Researcher: The target is a DUF3305 domain-containing protein from unclassified Hyphomicrobiales, possibly just one domain of it: MIEMEMTLGLVVERRRSSHPWSVAAGQEFSWLPVQVLGEPPATASWTALDGNDELMRFYAGQVMLSVYSTDTANYRDNLASGLPKLWVAMLRSDGDPALDIVAISADPAEGEAWTEAGRYLVETLDMSDEIAAELARFIADHHVERPIIKRKRDRAPPDVRWRAEPTVAERAAVDDPGAGGS

The starting design is a 92-residue helical minibinder: SEREERQKMMEAVEEIYEELEEEAEELIDNPDVPDEDVEELERLLEKAENHYEDLKDYFENEGEDEDELERKLIKFKNVGQKLVRLFEELQQ

Structure prediction before any mutation:
């Protein structure tokens, strides 16, 4: 198994909500990953970038995108969708920041598994052209038509094809396609 | 009692779902909302309906697995938050 790792910067948006549902759920703030930076800045994690008390962007810190030669079919499905995505798994916490970034993936099956686990807040964002090109290069270099390597069982299931159509919606619609599990 | 608590929870879930559905439908029918946002509202609303029905089925079948209930509630709450975020972005 060949692994490629990309160290990326993550920008998240925090929005204050006064909606009755948000108040009743105790969720004054909602969080959305909005941008991935190919070269992480030297800035400290959770530095405020711009905005105000109602809508603020933060540099959340570095995330590591891991890409495995055994999963190239899934990455191809993502790239072929016409609107390639990244999945970000997050946990709300009581701390400051009130959000933990758990993982990021280019594998739609992993994103769906995270959503179905019923633990994470999972959001998608558009894959930049630069990341898509790196992923395409990895696929071309390590393409495996019939994976024969047995995977550890704490990961997404191997090779079961599942198709999800990505949404065409803009920034507000960056979302997890995992609910479309069939 | 537990029966009363479960009934209150199901009533709260139903009320929340109905409010989310009503607000989403108003925006879906609004000609000023861009087509891309309508598509996302429709997608999220469908997810919310599916999670609501899962919870409804759980309660109607007198489900006993507390971990299953918690998982279903988290899924419903997460899609609800996504809907509300979109509502707030689309409202002035």
């Amino acid at each position: 198994m060949i692994e490629m790792e990309m160290t990326l910067g993550l920008v998240v948006e925090r929005r204050r909500s006064s909606h009755p549902w948000s108040v009743a759920a105790g969720q004054e703030f909602s969080w959305l990953p909005v941008q991935v930076l190919g070269e992480p800045p030297a800035t400290a994690s959770w530095t405020a970038l711009d905005g105000n008390d109602e809508l603020m962007r933060f540099y959340a810190g570095q995330v590591m995108l891991s890409v495995y030669s055994t999963d190239t079919a899934n990455y191809r499905d993502n790239l072929a969708s016409g609107l390639p995505k990244l999945w970000v798994a997050m946990l709300r916490s009581d701390g400051d920041p009130a959000l933990d970034i758990v993982a990021i993936s280019a594998d739609p099956a992993e994103g769906e598994a995270w959503t179905e686990a019923g633990r994470y807040l999972v959001e998608t964002l558009d894959m930049s052209d630069e990341i898509a090109a790196e992923l395409a290069r990895f696929i071309a270099d390590h393409h495996v038509e019939r994976p024969i390597i047995k995977r550890k069982r704490d990961r997404a299931p191997p090779d079961v094809r599942w198709r999800a159509e990505p949404t065409v919606a803009e920034r507000a619609a960056v979302d997890d396609p995992g609910a479309g599990g069939s | 009692s537990e029966r009363e608590e479960r009934q209150k929870m199901m009533e709260a879930v139903e009320e929340i779902y109905e409010e989310l559905e009503e607000e989403a439908e108003e925006l879906i029918d609004n000609p000023d909302v861009p087509d891309e946002d309508v598509e996302e509202l429709e997608r999220l609303l469908e997810k919310a309906e599916n999670h609501y029905e899962d919870l409804k089925d759980y309660f109607e079948n007198e489900g006993e697995d507390e971990d299953e209930l918690e998982r279903k509630l988290i899924k419903f709450k997460n899609v609800g938050q996504k809907l509300v975020r979109l509502f707030e972005e689309l409202q002035q």

How does it sit on the target?

Modeller: It has no placement we can trust. Every structure here, and every gain, loss or tie in binding, is computed rather than measured. Each round mutates the baseline, meaning the best design so far.

Researcher: Evaluate the binder mutations H51->Y, E70->K and K77->F: is the predicted binder better, worse or equivalent?

Modeller: Much better, and it becomes the baseline. A definite pose appears, with Y51 on helix 2 hydrogen-bonding to the target's E116. On helix 3, F77 rests against the target's W21, plausibly a better partner for a ring than for a charged lysine, while K70 makes no lasting contact. The three arrive together, so none gets sole credit.

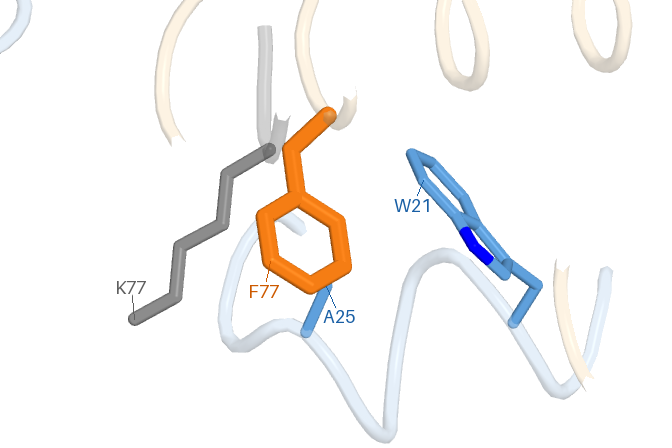
K77->F beside the target's W21 and A25, with the old side chain gray, the new one orange and target residues blue. Here and below, any dashes link polar atoms that lie close in one sampled model; the text follows the consensus of the predictions, so the two can differ.

Researcher: Good or bad for predicted binding: E5->R and E19->M?

Modeller: Very good, and both are kept. On helix 1, position 5 stays out of contact, but M19 lies against the target's P20 and W21, where glutamate had no steady hold. A flexible, nonpolar chain probably suits those rings. The binder also gains hydrogen bonds from its I16 backbone to W21 and from its Q81 to the target's Q27.

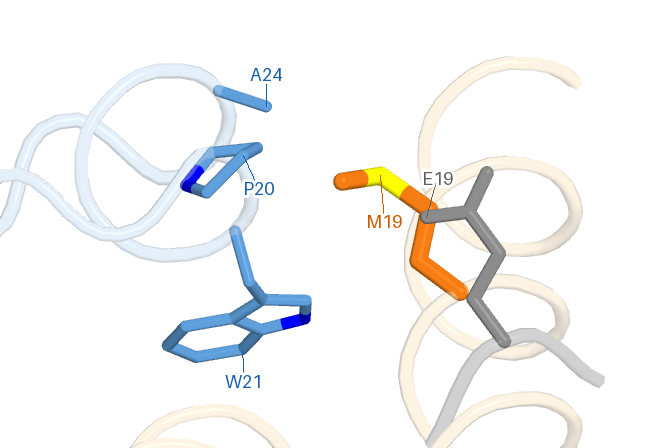
E19->M with the target's P20, W21 and A24.

Researcher: What happens to modelled binding if we go with Y51->F and R85->Y?

Modeller: It gets much weaker, and the pose becomes uncertain. Phenylalanine lacks the hydroxyl that Y51 offers the target's E116. On helix 3, R85 lies along the target's L32 and forms a salt bridge with its E123, which uncharged tyrosine cannot do. Either loss could matter.

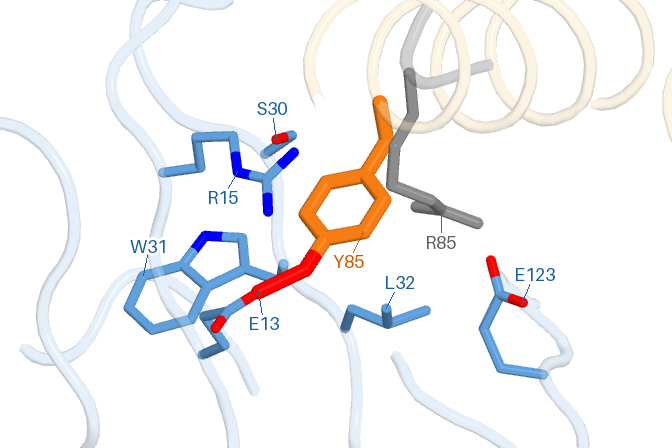
R85->Y near the target's R15, L32 and E123.

Researcher: Are L20->F, E23->Q and R85->I neutral together?

Modeller: No, they are predicted to be very detrimental. F20 on helix 1 still meets the target's W21, as leucine did, but Q23 loses the hydrogen bond to the target's H19. I85 gives up the salt bridge and only grazes the target's R15 and L32. The binder also loses its I16 bond to W21, its M19 contact with P20 and its N78 bond to the target's R92.

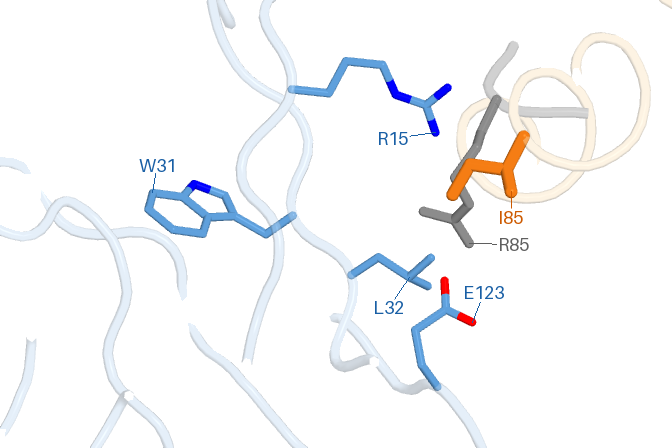
R85->I with the target's R15, W31, L32 and E123.

Researcher: Evaluate E23->N with R85->Q: better, worse or equivalent?

Modeller: A far worse binder by prediction, with no reliable placement. Both amides can hydrogen-bond, but they are uncharged and shorter than what they replace. I suspect that reaching the target's H19 and E123 takes length or charge as well as polarity.

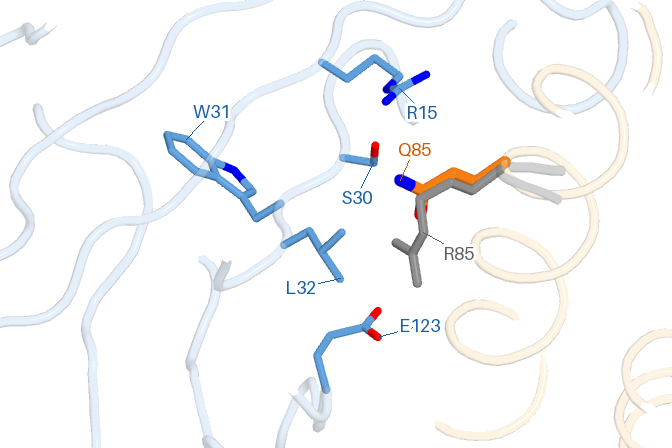
R85->Q laid onto the earlier pose, near the target's L32 and E123.

Researcher: Good or bad for binding: I74->M, Q81->K and V84->T, all on helix 3?

Modeller: Very bad in the prediction, which finds no settled pose. In the baseline, I74 touches the target's G118 and R119, and V84 its H19 and W21. The binder's Q81 hydrogen-bonds to the target's Q27, R92 and F29 backbone. Lysine cannot accept hydrogen bonds as that amide can, and would bring positive charge near R92, while threonine puts a hydroxyl against the rings.

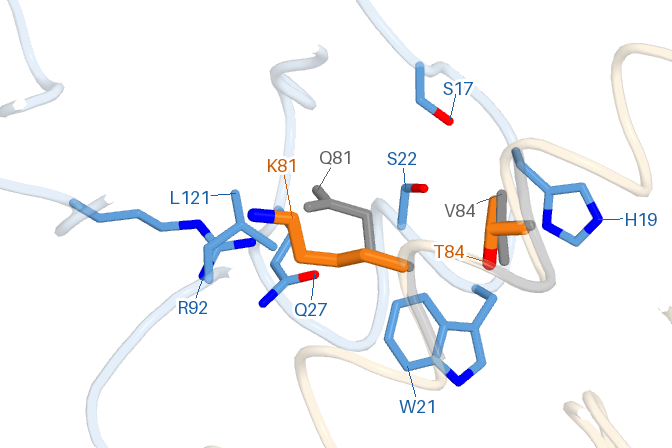
Q81->K and V84->T laid onto the earlier pose, near the target's H19, W21, Q27 and R92.

Researcher: What happens if we go with E23->D, I74->M and F77->H?

Modeller: Predicted binding drops sharply and the placement is unclear. Aspartate keeps the charge but may fall short of the target's H19. Histidine is smaller and more polar than F77, which covers the target's W21 and A25. Methionine at 74 again comes with other mutations, so its own effect is unknown.

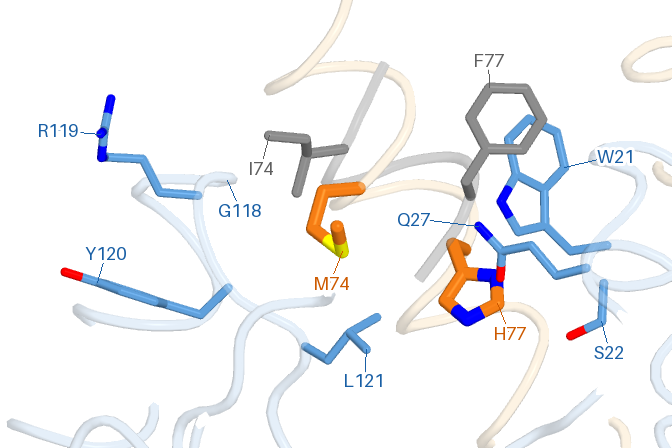
F77->H and I74->M with the target's W21, Q27, G118 and R119.

Researcher: Is the set I16->W, R71->L and V84->Y neutral for binding?

Modeller: No, it is computed to be highly detrimental, leaving no dependable pose. The binder's I16 and V84 both already touch the target's W21, so large rings may crowd it. Leucine also shortens the helix 3 side chain that reaches the target's G118.

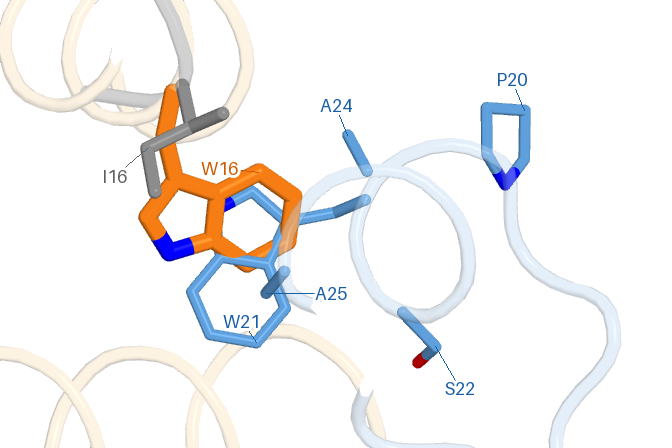
I16->W laid onto the earlier pose, near the target's P20, W21 and A24.

Researcher: Evaluate L20->R, K75->V and K82->N: better, worse or equivalent?

Modeller: Predicted to be much worse, without a convincing pose. Arginine brings charge to the nonpolar contact with the target's W21. On helix 3, K75 bonds to the target's E116 through both a salt bridge and a backbone hydrogen bond, which valine's side chain cannot supply. K82 hydrogen-bonds to the target's V122 backbone, perhaps too far away for asparagine.

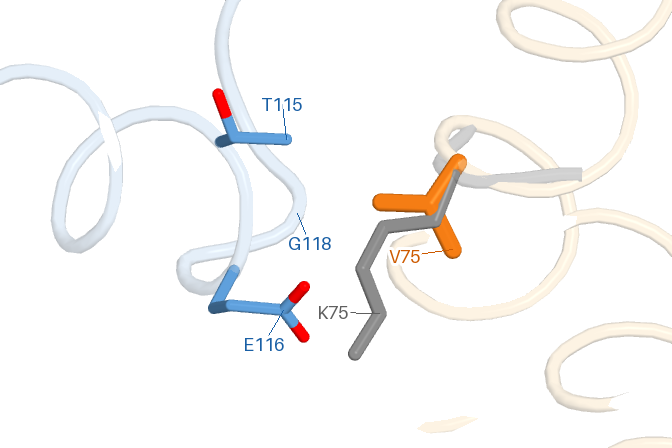
K75->V laid onto the earlier pose, by the target's T115, E116 and G118.

Researcher: Good or bad for binding: L20->D and V84->N?

Modeller: Very bad as modelled, and the binder shifts. N84 hydrogen-bonds to the target's H19 and still touches its W21, but D20 hardly reaches W21. The binder's M19 comes away from the target's P20 and W21, and its I16 backbone bond goes too. A new hydrogen bond apparently cannot make up for disturbing this nonpolar cluster.

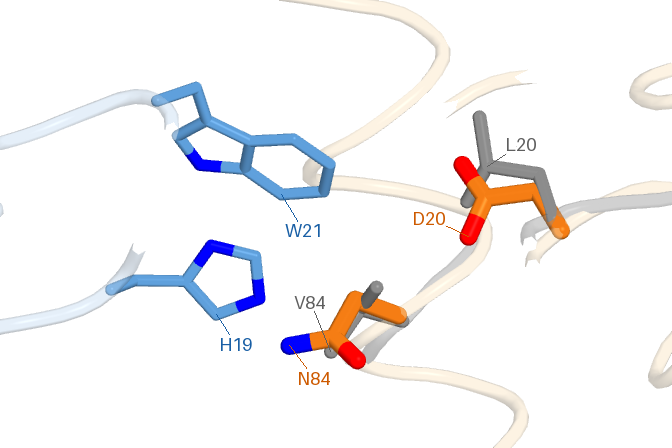
V84->N and L20->D by the target's H19 and W21, with the old binder laid onto the new pose.

Researcher: What happens to binding with K75->M, N78->Y and R85->E?

Modeller: It is expected to weaken greatly, and no clear pose remains. Methionine cannot form the salt bridge to the target's E116, and E85 would face the like charge of the target's E123. On helix 3, N78 hydrogen-bonds to the target's R92 and Y120 backbone, in a spot that may be too tight for tyrosine.

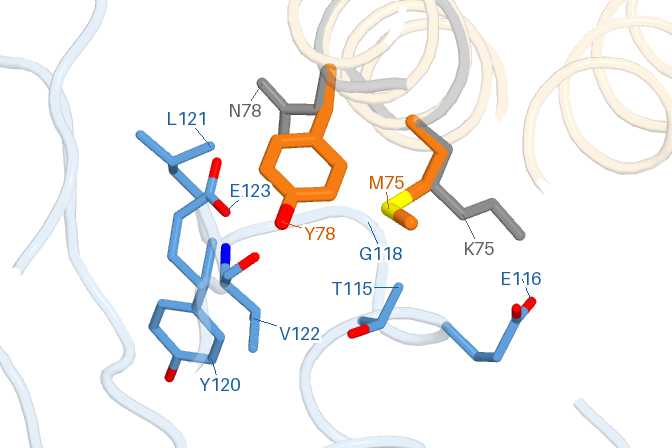
N78->Y and K75->M laid onto the earlier pose, near the target's E116, Y120 and L121.

Researcher: Are F77->Y, F87->K and E89->K neutral as far as binding goes?

Modeller: No, the prediction is a severe loss, with the placement in doubt. Tyrosine adds a hydroxyl where F77 meets the target's W21 and A25. Near the end of helix 3, lysines replace a ring lying against the target's H19 and an acid brushing its R15. Added positive charge may be unwelcome there.

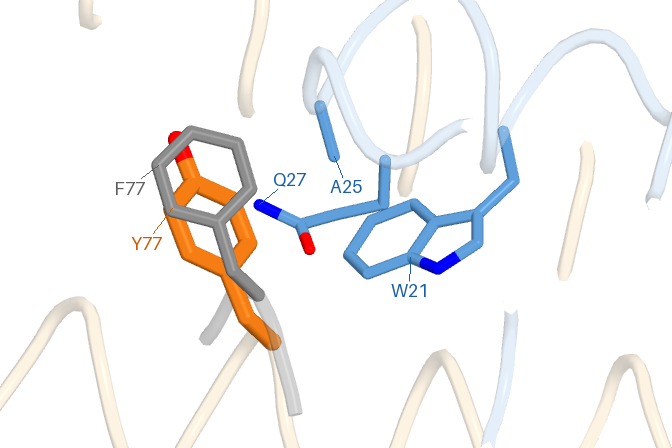
F77->Y with the target's W21, A25 and Q27.

Researcher: Evaluate K8->R with I74->N: better, worse or equivalent?

Modeller: A better binder by prediction, and both mutations join the baseline. Position 8 on helix 1 has no steady contact either way. N74 trades isoleucine's packing against the target's G118 and R119 for a hydrogen bond to the G118 backbone, which glycine leaves accessible. That is a plausible source of the gain, though not isolated. The binder's I16 now touches the target's A24, and its R71 meets the target's R119 despite their like charges, while its K47 loses a salt bridge to the target's E116.

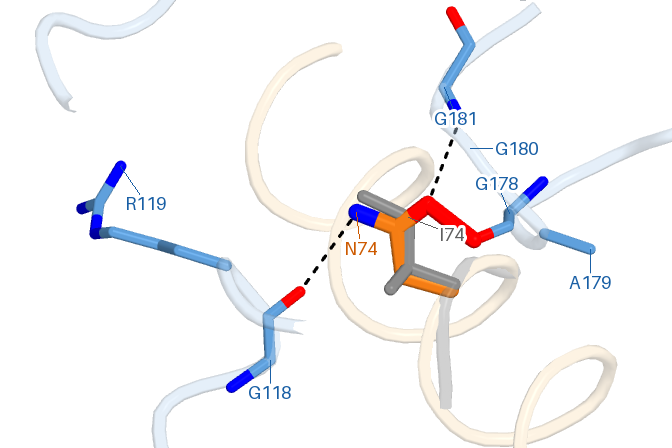
I74->N by the target's G118 and R119, with the old binder laid onto the new pose.

Researcher: Good or bad for predicted binding: Y51->F and V84->Q?

Modeller: Very bad, and the pose is no longer trustworthy. The hydroxyl that bonds to the target's E116 is removed again, and a longer, polar chain replaces valine against the target's H19 and W21. Both Y51->F variants fare poorly, but each carries another suspect.

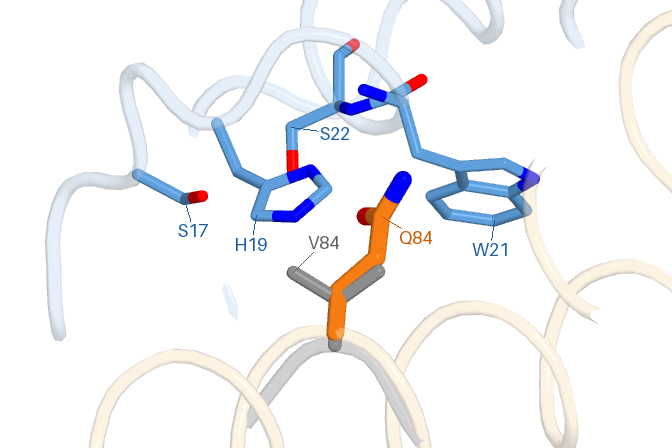
V84->Q laid onto the earlier pose, near the target's H19 and W21.

Researcher: What happens if we go with M9->L and K82->L?

Modeller: Computed binding gets far weaker, with no firm placement. M9 on helix 1 has no steady target contact, so the likelier cause is position 82, where leucine cannot replace lysine's hydrogen bond to the target's V122 backbone. An effect within the binder remains possible.

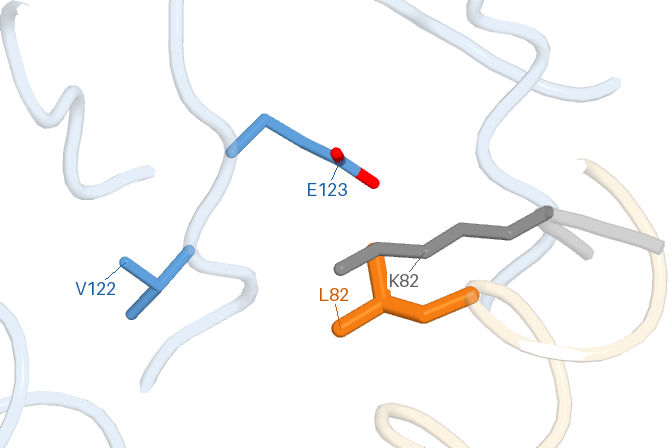
K82->L beside the target's V122 and E123.

Researcher: Is K70->E with L73->D a neutral change?

Modeller: No, it is predicted to be strongly detrimental, and the binder moves. Before, K70 has no lasting contact and L73 just skims the target's A179. Now E70 touches the target's W162, and D73 meets its T167 and hydrogen-bonds to its V168 backbone. These new contacts don't explain the drop.

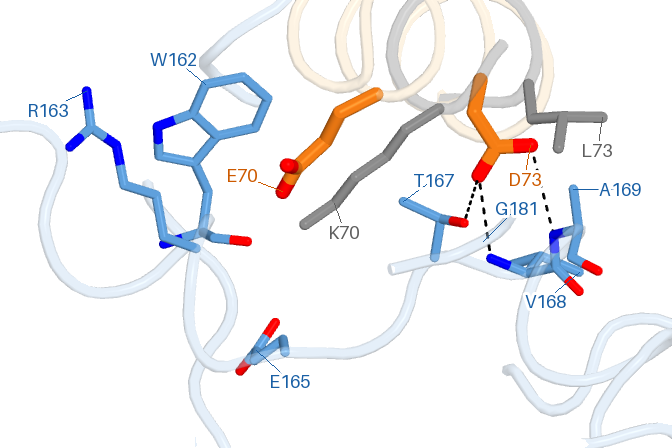
K70->E and L73->D with the target's W162, T167 and V168.

Researcher: Evaluate N74->Q and F77->K: better, worse or equivalent?

Modeller: Much worse in the prediction, with no secure pose. Glutamine keeps the amide, but its extra length may spoil the bond to the target's G118. Restoring lysine at 77 removes the ring that now touches the target's W21, A25, Q27 and A179.

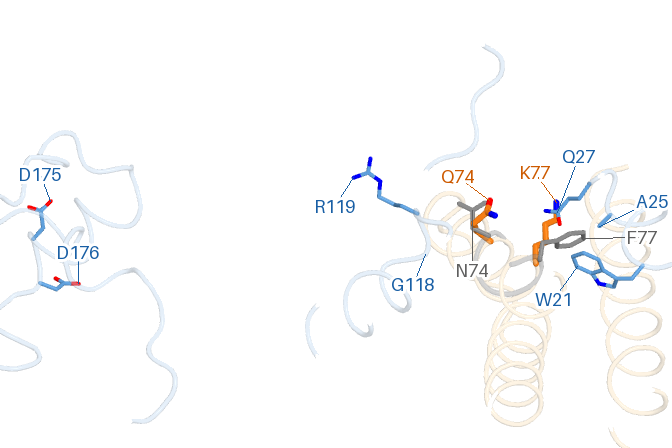
F77->K and N74->Q with the target's W21, A25, Q27 and G118.

Researcher: Which design is best overall?

Modeller: The one carrying E5->R, K8->R, E19->M, H51->Y, E70->K, I74->N and K77->F. It has a confident interface and is predicted to bind far better than the start: SERERRQRMMEAVEEIYEMLEEEAEELIDNPDVPDEDVEELERLLEKAENYYEDLKDYFENEGEDEDELKRKLNKFFNVGQKLVRLFEELQQ

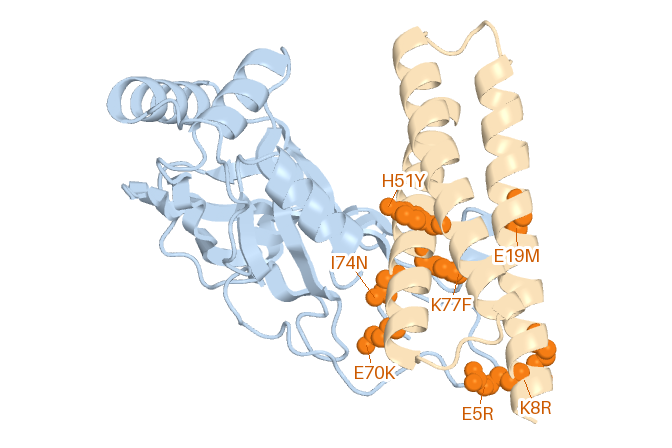
The final complex, with the target pale blue, the binder pale orange and side chains that differ from the start as orange spheres.

Researcher: So what does this target want from a binder?

Modeller: The predictions favor a nonpolar cradle for the target's W21: the binder's I16, M19, L20 and V84, with phenylalanine at 77. Beside it, the binder's E23 and E88 hydrogen-bond to the target's H19 and S17.

The rest is largely polar. The target's E116 takes a tyrosine at binder position 51 and a lysine at 75, and its E123 an arginine at 85. Asparagines at binder positions 74 and 78 and a lysine at 82 bond to the target's backbone at G118, Y120 and V122, while a glutamine at 81 ties into its Q27, F29 and R92.

The mutations come in groups, so individual roles are inferences. Still, the predictions argue against added charge, polarity or bulk around the target's W21, against removing the positive charges facing its E116 and E123, and against changing the reach of the side chains that make these hydrogen bonds.